The target was arsenate reductase from Alphaproteobacteria: MDNIKIYHNPKCSKSREALKLLNNKGLTIDIVLYMVNRLTYNDLKLILNKLNITPNELIRKNEKKYKELISIKNNPTDDDLINFMIDHPNLIQRPIVEIDGKIVVARPPEKILDLIKSNMSP

The starting binder was a nanobody, numbered sequentially along its chain: QVQLQESGGGLVQAGGSLRLSCAASGTTSGIIAMGWYRQAPGKERELVAGIILGDETIYADSVKSRFTISRDNAKNTVYLQMNSLKPEDTAVYYCAAKSVSSLTSYYWGQGTQVTVSS

Co-folded model of the target and the binder:
């Protein structure tokens, strides 16, 4: 089982920075290109559960597509937001990084280092 | 399994310097952090300095500017250069390593004594 996973968008500078931080000799990185191979509803539910956040906290609200969708459907439910992210994967905050079952939205990318640092206490 | 071997401890007068070394052996490919912890008698073990992914370094406030951590990747060895030593730096210094396989556990060295006399 891979111990490092990144949900990666190559067009995103923060996503590229995160991958660069993870690039270290001897480490195996499972790179998930979710813009090409769409995440399922169950994939997103699992990600949300591991992150311990709501769909409202995961979805990118500054995107034109998000503003369009909420203008059509006022007060979307959690299920609606998950479906928005399935249909429009650019709405998912990125990158998402998982190390040894610990998961973060690495925005800024330094949150990866913070995850490691926070686990360095005796 | 990862094994850590410290060296370089000893007795030194205040204001002096020591350089600690920690060589890692065994299955080292998954190491994502290495560093130094210290424990004085009657006190909790505390992080002194660490080096993690991206060559990012971490220092306890009490040792900043005086201590420098570095790494020799070819030898799987980390170093702690300790300058301007104070009696308060007296402790057993432990090398520690963390593998990607477990963020919650550490590999520990046996420890090396550093004693700073006034």

All structures and binding effects described here were predicted by computation, and none was measured.

The first mutant carried Ser29Asp in the binder's CDR1 loop and, according to the prediction, held the target about as well as the starting sequence. Serine and aspartate both rested against target Gly26, and the added charge found no partner. The starting sequence remained the working design, on which mutants were built until one improved on it.

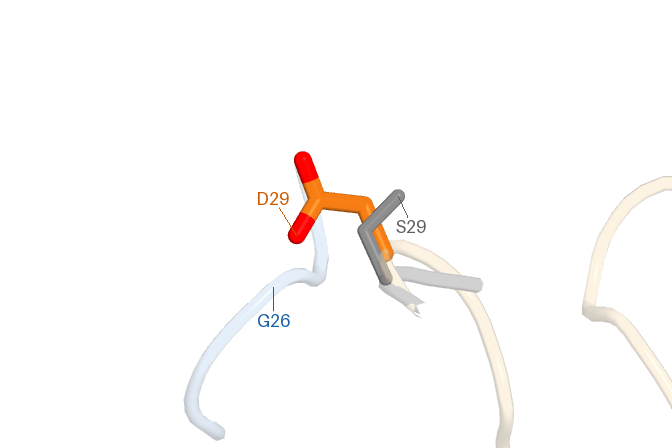
Ser29Asp beside target Gly26, with the old side chain in gray, the new one in orange and the target in blue. Here and below, any dashes link polar atoms that lie close in one sampled model; the text counts only contacts that most of the models share.

For Ile32Val in CDR1 with Leu103Thr in CDR3, the predicted change in binding was a decrease. Valine still touched target Leu27 and Ile116. Leucine had lain against target Ile99, Asp100, Lys102, Leu115 and Asn119, with a backbone hydrogen bond to Asp100, whereas the shorter, more polar threonine made no stable contact. Either mutation could have contributed, and neither was kept.

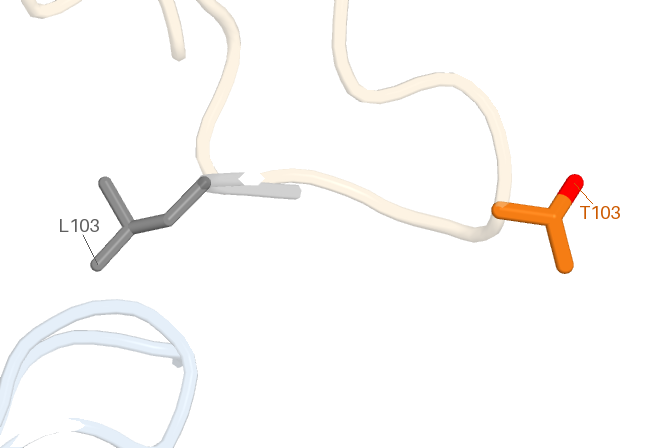
Leu103Thr, with the earlier binder superimposed on the new pose.

Gly50Ala with Leu53His, both in CDR2, made the binder far inferior to the working design in modelled binding. Gly50 had only grazed target Met120, while Leu53 had touched target Asn24 and Ile116. The mutant could not be placed reliably on the target, so neither the added methyl group nor the polar ring could be singled out.

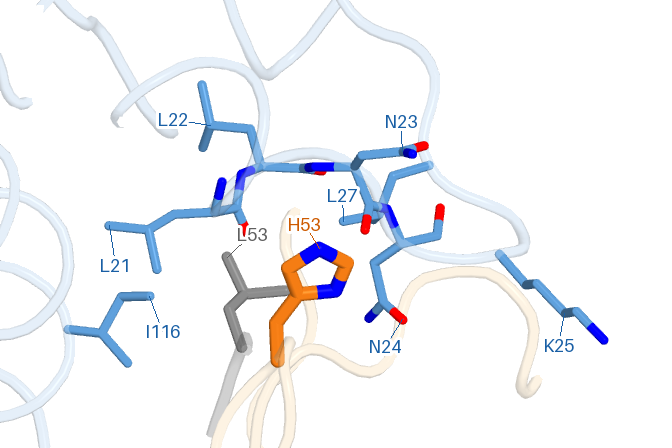
Leu53His overlaid on the earlier pose, near target Leu22, Asn24, Leu27 and Ile116.

With Ile52Glu in CDR2, the target was predicted to be held far more weakly. Isoleucine had nestled against target Leu113, Ile116 and Lys117 on a helix, and Met120 just beyond it. No dependable complex emerged with glutamate, probably because burying a carboxylate on this largely nonpolar surface cost more than the nearby lysine could repay.

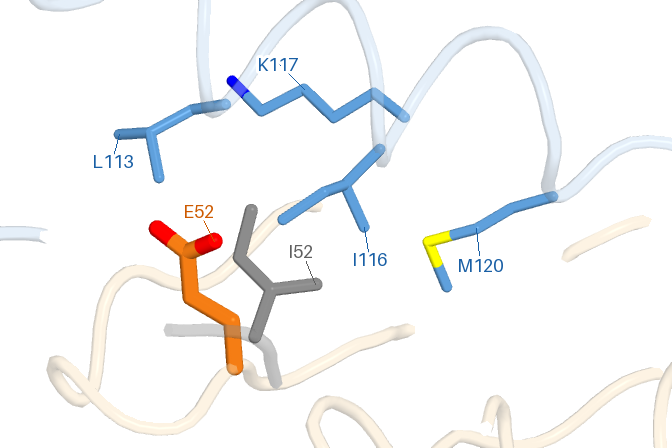
Ile52Glu overlaid on the earlier pose, with target Leu113, Ile116, Lys117 and Met120.

According to the prediction, Leu53Ile with Leu103Phe left the binder no better or worse at holding the target. Ile53 kept target Ile116 and exchanged Asn24 for Leu27. Phe103 preserved the leucine's contacts and also reached target Ile116, while binder Ile52 and Lys98 lost contact with target Met120. Both sites seemed to tolerate these hydrophobic replacements, but the pair was not carried forward.

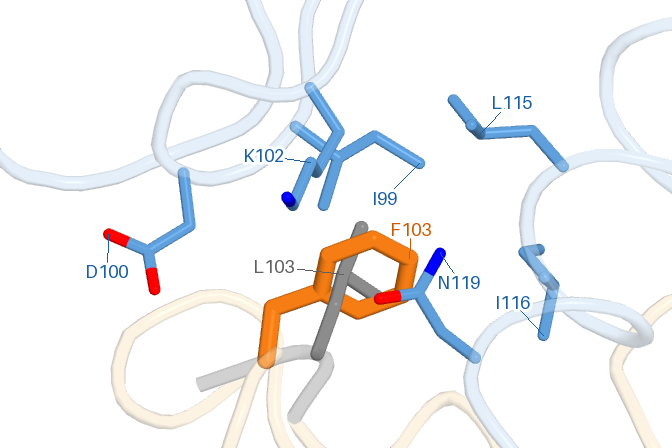
Leu103Phe among target Ile99, Asp100, Lys102, Leu115, Ile116 and Asn119.

The computed effect of Ile32Tyr with Ile52Tyr was a large decrease in binding. Both isoleucines had touched target Ile116 and nearby hydrophobic residues, and the mutant had no credible binding arrangement. Two bulky phenol rings may have crowded a surface suited to compact aliphatic groups.

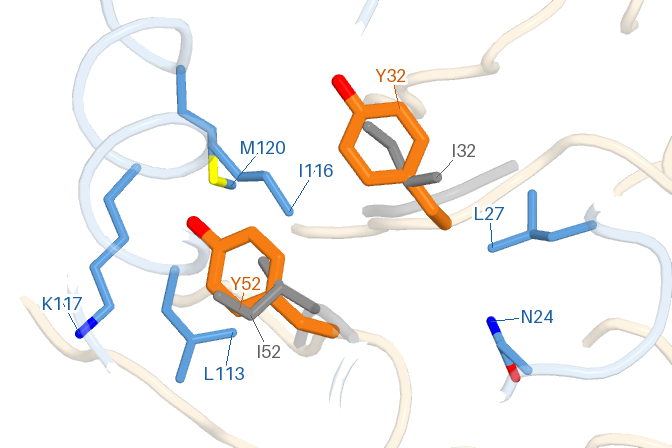
Ile32Tyr and Ile52Tyr overlaid on the earlier pose, near target Leu27, Leu113, Ile116 and Met120.

Thr104His in CDR3 made the binder inferior to the working design in predicted binding. Threonine had merely brushed target Asp100, Lys102 and Asn119, whereas histidine leaned on Lys102 and hydrogen-bonded to Asn119. These closer contacts did not explain the loss.

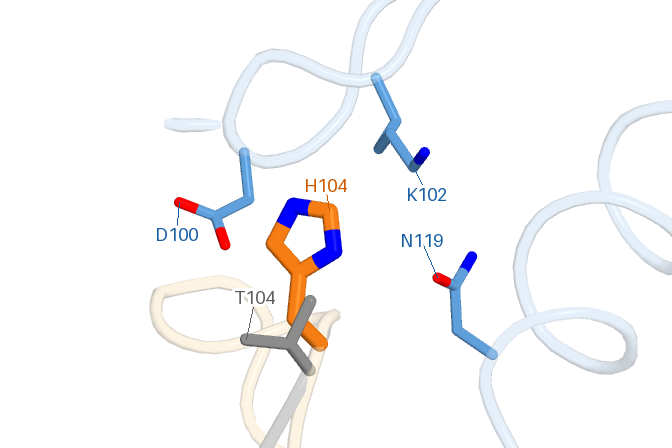
Thr104His with target Asp100, Lys102 and Asn119.

With Tyr106Trp in CDR3, the target was expected to be held about equally tightly. Tryptophan stayed against target Met120 but gave up the tyrosine's hydrogen bonds to the backbone of target Asn119, Met120 and Ser121. Those bonds were perhaps dispensable, although shifts elsewhere, including a new contact between binder Leu47 and target Met120, may have compensated.

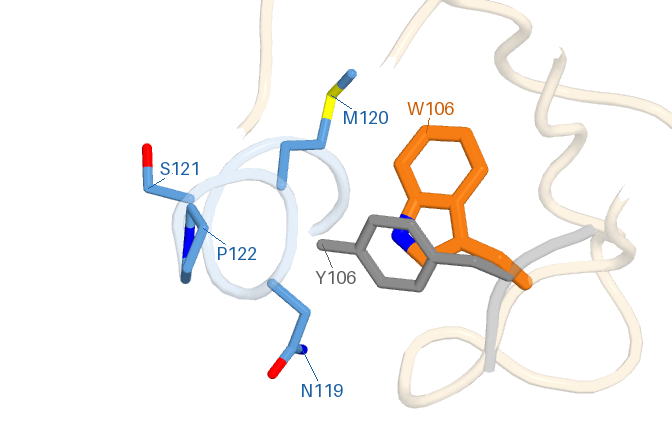
Tyr106Trp beside target Asn119, Met120, Ser121 and Pro122.

In the prediction, Gly30Met in CDR1 neither strengthened nor weakened the hold on the target. Like glycine, methionine made only glancing contact with target Leu27. The added hydrophobic side chain apparently found little to cover from this position.

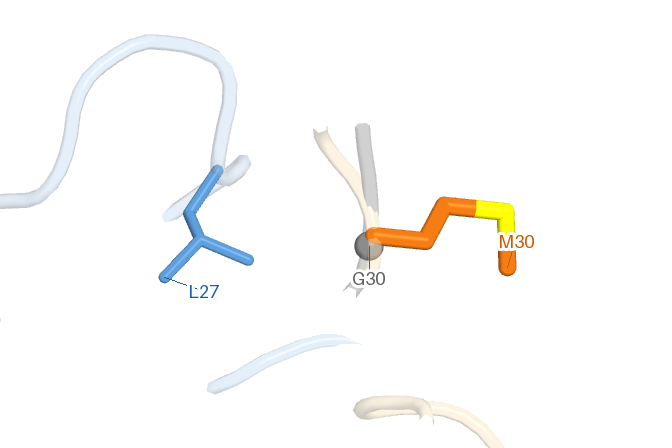
Gly30Met near target Leu27.

For Ala33Phe in CDR1 with Thr57Leu in CDR2, the predicted change in binding was an increase, and this mutant became the working design. Position 33 touched target Met120 before and after, while position 57 had no lasting contact in either form. Binder Asp55 gained a salt bridge to target Lys25 and framework Trp108 reached target Pro122, although binder Glu56 lost its salt bridge to target Lys117. An aromatic ring could plausibly cover methionine better than a methyl group, but neither mutation was tested alone.

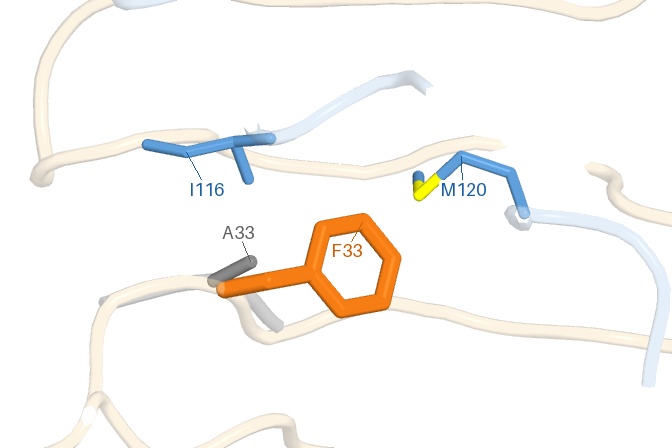
Ala33Phe with target Ile116 and Met120.

Leu53Tyr left the binder far inferior to the new working design in computed binding. In that design, leucine had sat against target Leu22 and Ile116, and with tyrosine no trustworthy complex was obtained. The long, rigid ring and its hydroxyl probably fitted poorly between these aliphatic helix residues.

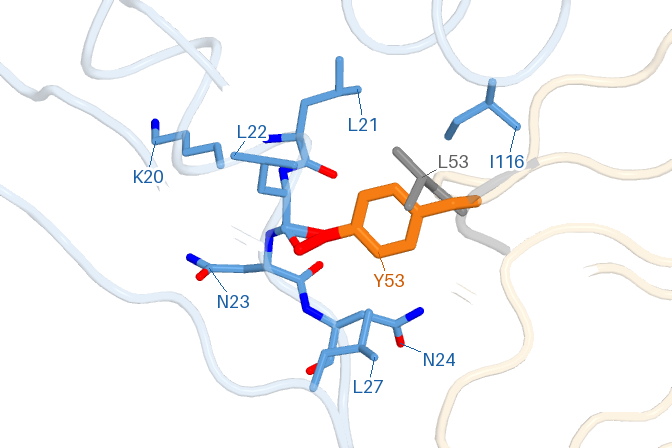
Leu53Tyr near target Leu21, Leu22, Asn24, Leu27 and Ile116.

With Phe33Met, the target was predicted to be held about as tightly as before. Methionine maintained the contact with target Met120, which binder Ile52 also regained. This suggested that a sizeable nonpolar side chain could serve here without being aromatic. Phe33 was retained.

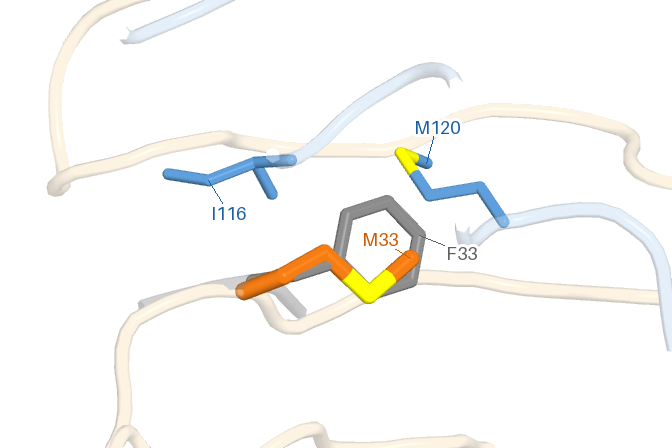
Phe33Met with target Ile116 and Met120.

According to the prediction, Asp55Thr with Ile58Val, both in CDR2, made no clear difference to the hold on the target. Threonine lost the salt bridge to target Lys25, while valine, like isoleucine, only skimmed target Lys117 and Met120. The bridge may have been worth little, or was offset by new contacts such as a hydrogen bond from the binder's Leu53 backbone to target Asn24. The pair was set aside.

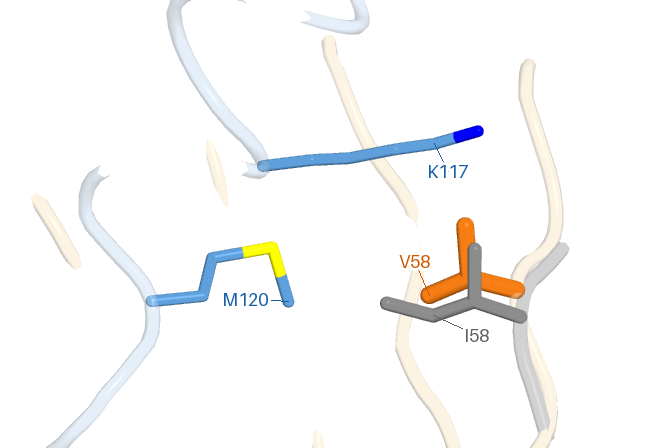
Ile58Val near target Lys117 and Met120.

The modelled effect of Leu53Lys was a steep fall in binding. Where leucine had met target Leu22 and Ile116, lysine yielded no reliable placement of the binder. Removing water from a charged amine on this nonpolar patch was probably too costly.

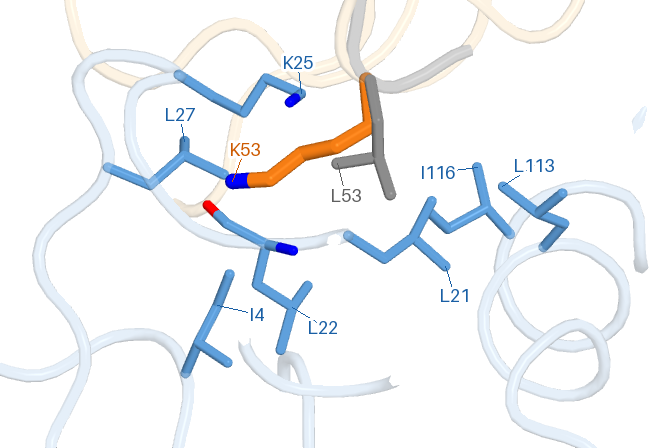
Leu53Lys overlaid on the earlier pose, near target Leu22, Lys25, Leu27 and Ile116.

Ile32Tyr, this time alone, made the binder inferior to the working design in predicted binding. Tyrosine kept target Ile116 but left Leu27 for Ile99 and Asp100, hydrogen-bonding to the latter. Meanwhile, binder Ile52, Asp55 and Leu103 lost their respective contacts with target Leu113, Lys25 and Ile99. The larger ring seemed to gain its partners at the expense of other parts of the interface.

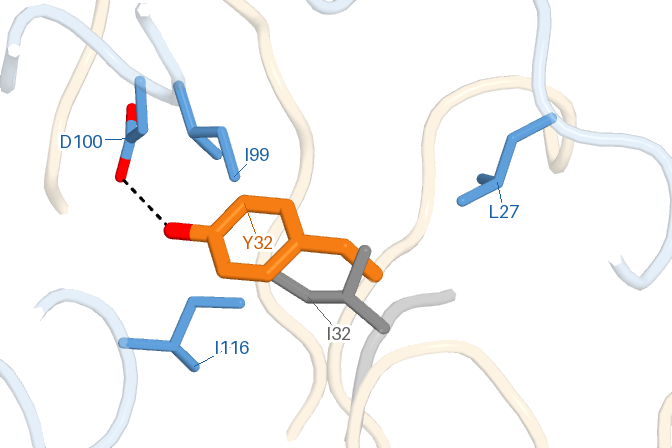
Ile32Tyr among target Leu27, Ile99, Asp100 and Ile116.

With Ile52Gln and Tyr106Arg together, the target was expected to be held much more weakly. Ile52 had covered target Leu113, Ile116 and Lys117, and Tyr106 had lain against target Met120 and Pro122. No convincing complex was found. Both mutations put strongly polar groups at largely nonpolar contacts, but their effects could not be separated.

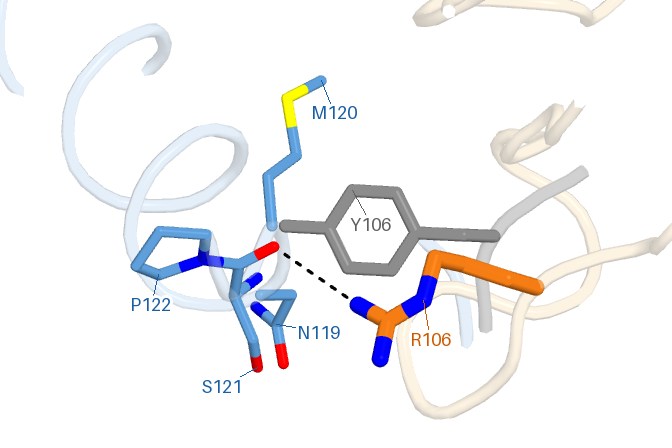
Tyr106Arg beside target Asn119, Met120, Ser121 and Pro122.

In the prediction, Ile32Val alone made the binder worse at holding the target. Both side chains touched target Leu27 and Ile116, so no lost partner accounted for the result. Valine, one carbon smaller, may have filled the space less completely, which could also have affected its earlier pairing with Leu103Thr.

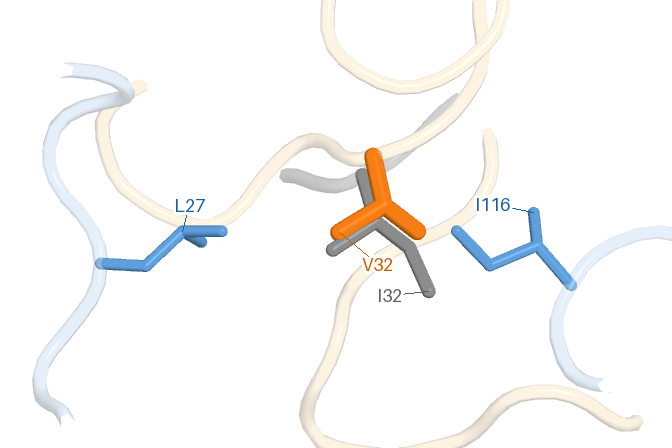
Ile32Val with target Leu27 and Ile116.

For Tyr106Phe, the computed change in binding was an increase, and the mutation joined the working design. Removing the hydroxyl eliminated hydrogen bonds to the backbone of target Asn119 and Met120, but the ring now lay along Ser121 as well as Met120 and Pro122. Binder Glu56 also recovered its salt bridge to target Lys117. Since tryptophan had earlier shed the hydrogen bonds without benefit, the gain probably reflected the fit of the smaller ring.

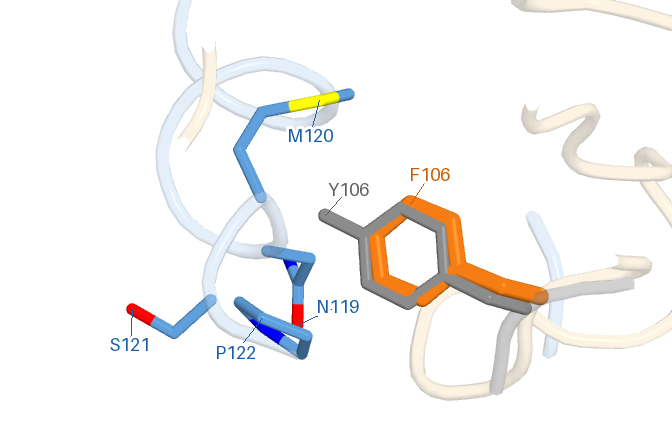
Tyr106Phe beside target Asn119, Met120, Ser121 and Pro122.

Leu103Lys made the binder inferior to this working design in modelled binding. Lysine lost the leucine's contacts with target Ile99, Asp100, Lys102 and Asn119, including the backbone hydrogen bond. A new salt bridge from binder Lys98 to target Asp100 evidently did not compensate. Threonine had disengaged similarly while phenylalanine had not, suggesting that the site needed a large hydrophobic group.

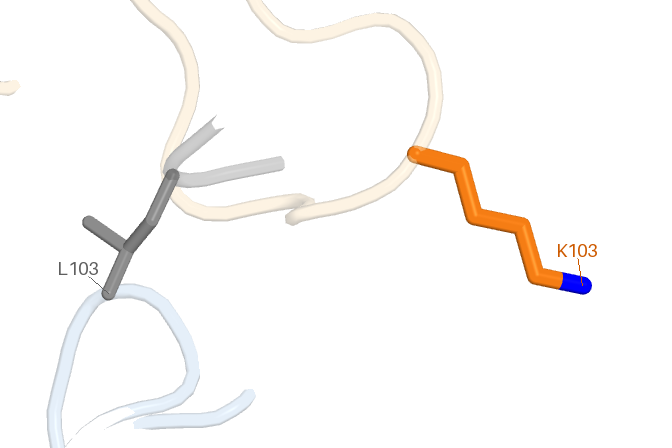
Leu103Lys, with the earlier binder superimposed on the new pose.

The best design overall carried Ala33Phe, Thr57Leu and Tyr106Phe. It was predicted to bind far better than the starting nanobody, with moderate confidence in its modelled interface. Its sequence was: QVQLQESGGGLVQAGGSLRLSCAASGTTSGIIFMGWYRQAPGKERELVAGIILGDELIYADSVKSRFTISRDNAKNTVYLQMNSLKPEDTAVYYCAAKSVSSLTSFYWGQGTQVTVSS

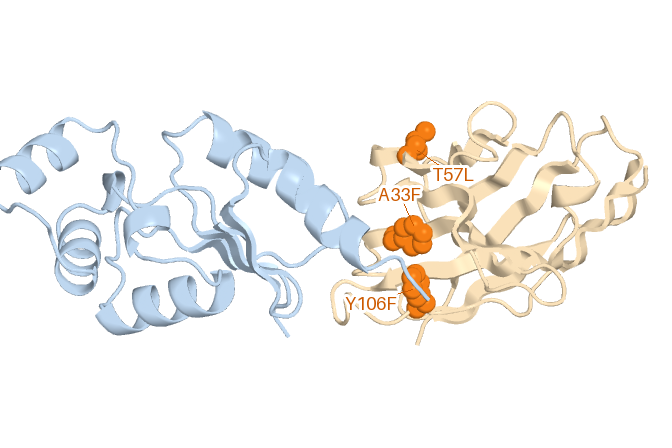
The final complex, with the target in pale blue, the binder in pale orange and the mutated side chains as orange spheres.

Taken together, the predictions favored closely fitting aliphatic side chains over target Leu27, Leu113 and Ile116: isoleucine at binder positions 32 and 52, and leucine or possibly isoleucine at 53. Against the target's C-terminal Met120 to Pro122, they favored phenylalanine at binder position 106 and phenylalanine or methionine at 33, both seen only alongside Leu57. Binder Tyr37 and Lys98 hydrogen-bonded to the target's backbone in this region but were never varied. Binder position 103 was suited by leucine, and apparently phenylalanine, beside target Ile99 and Lys102.

The predictions disfavored glutamate at binder position 52, lysine at 53 or 103, tyrosine at 32 or 53, valine at 32 and histidine at 104, while the mutations tried at 29, 30, 55 and 58 mattered little. In general, they favored nonpolar contacts of well-matched size over additional hydrogen bonds or charges.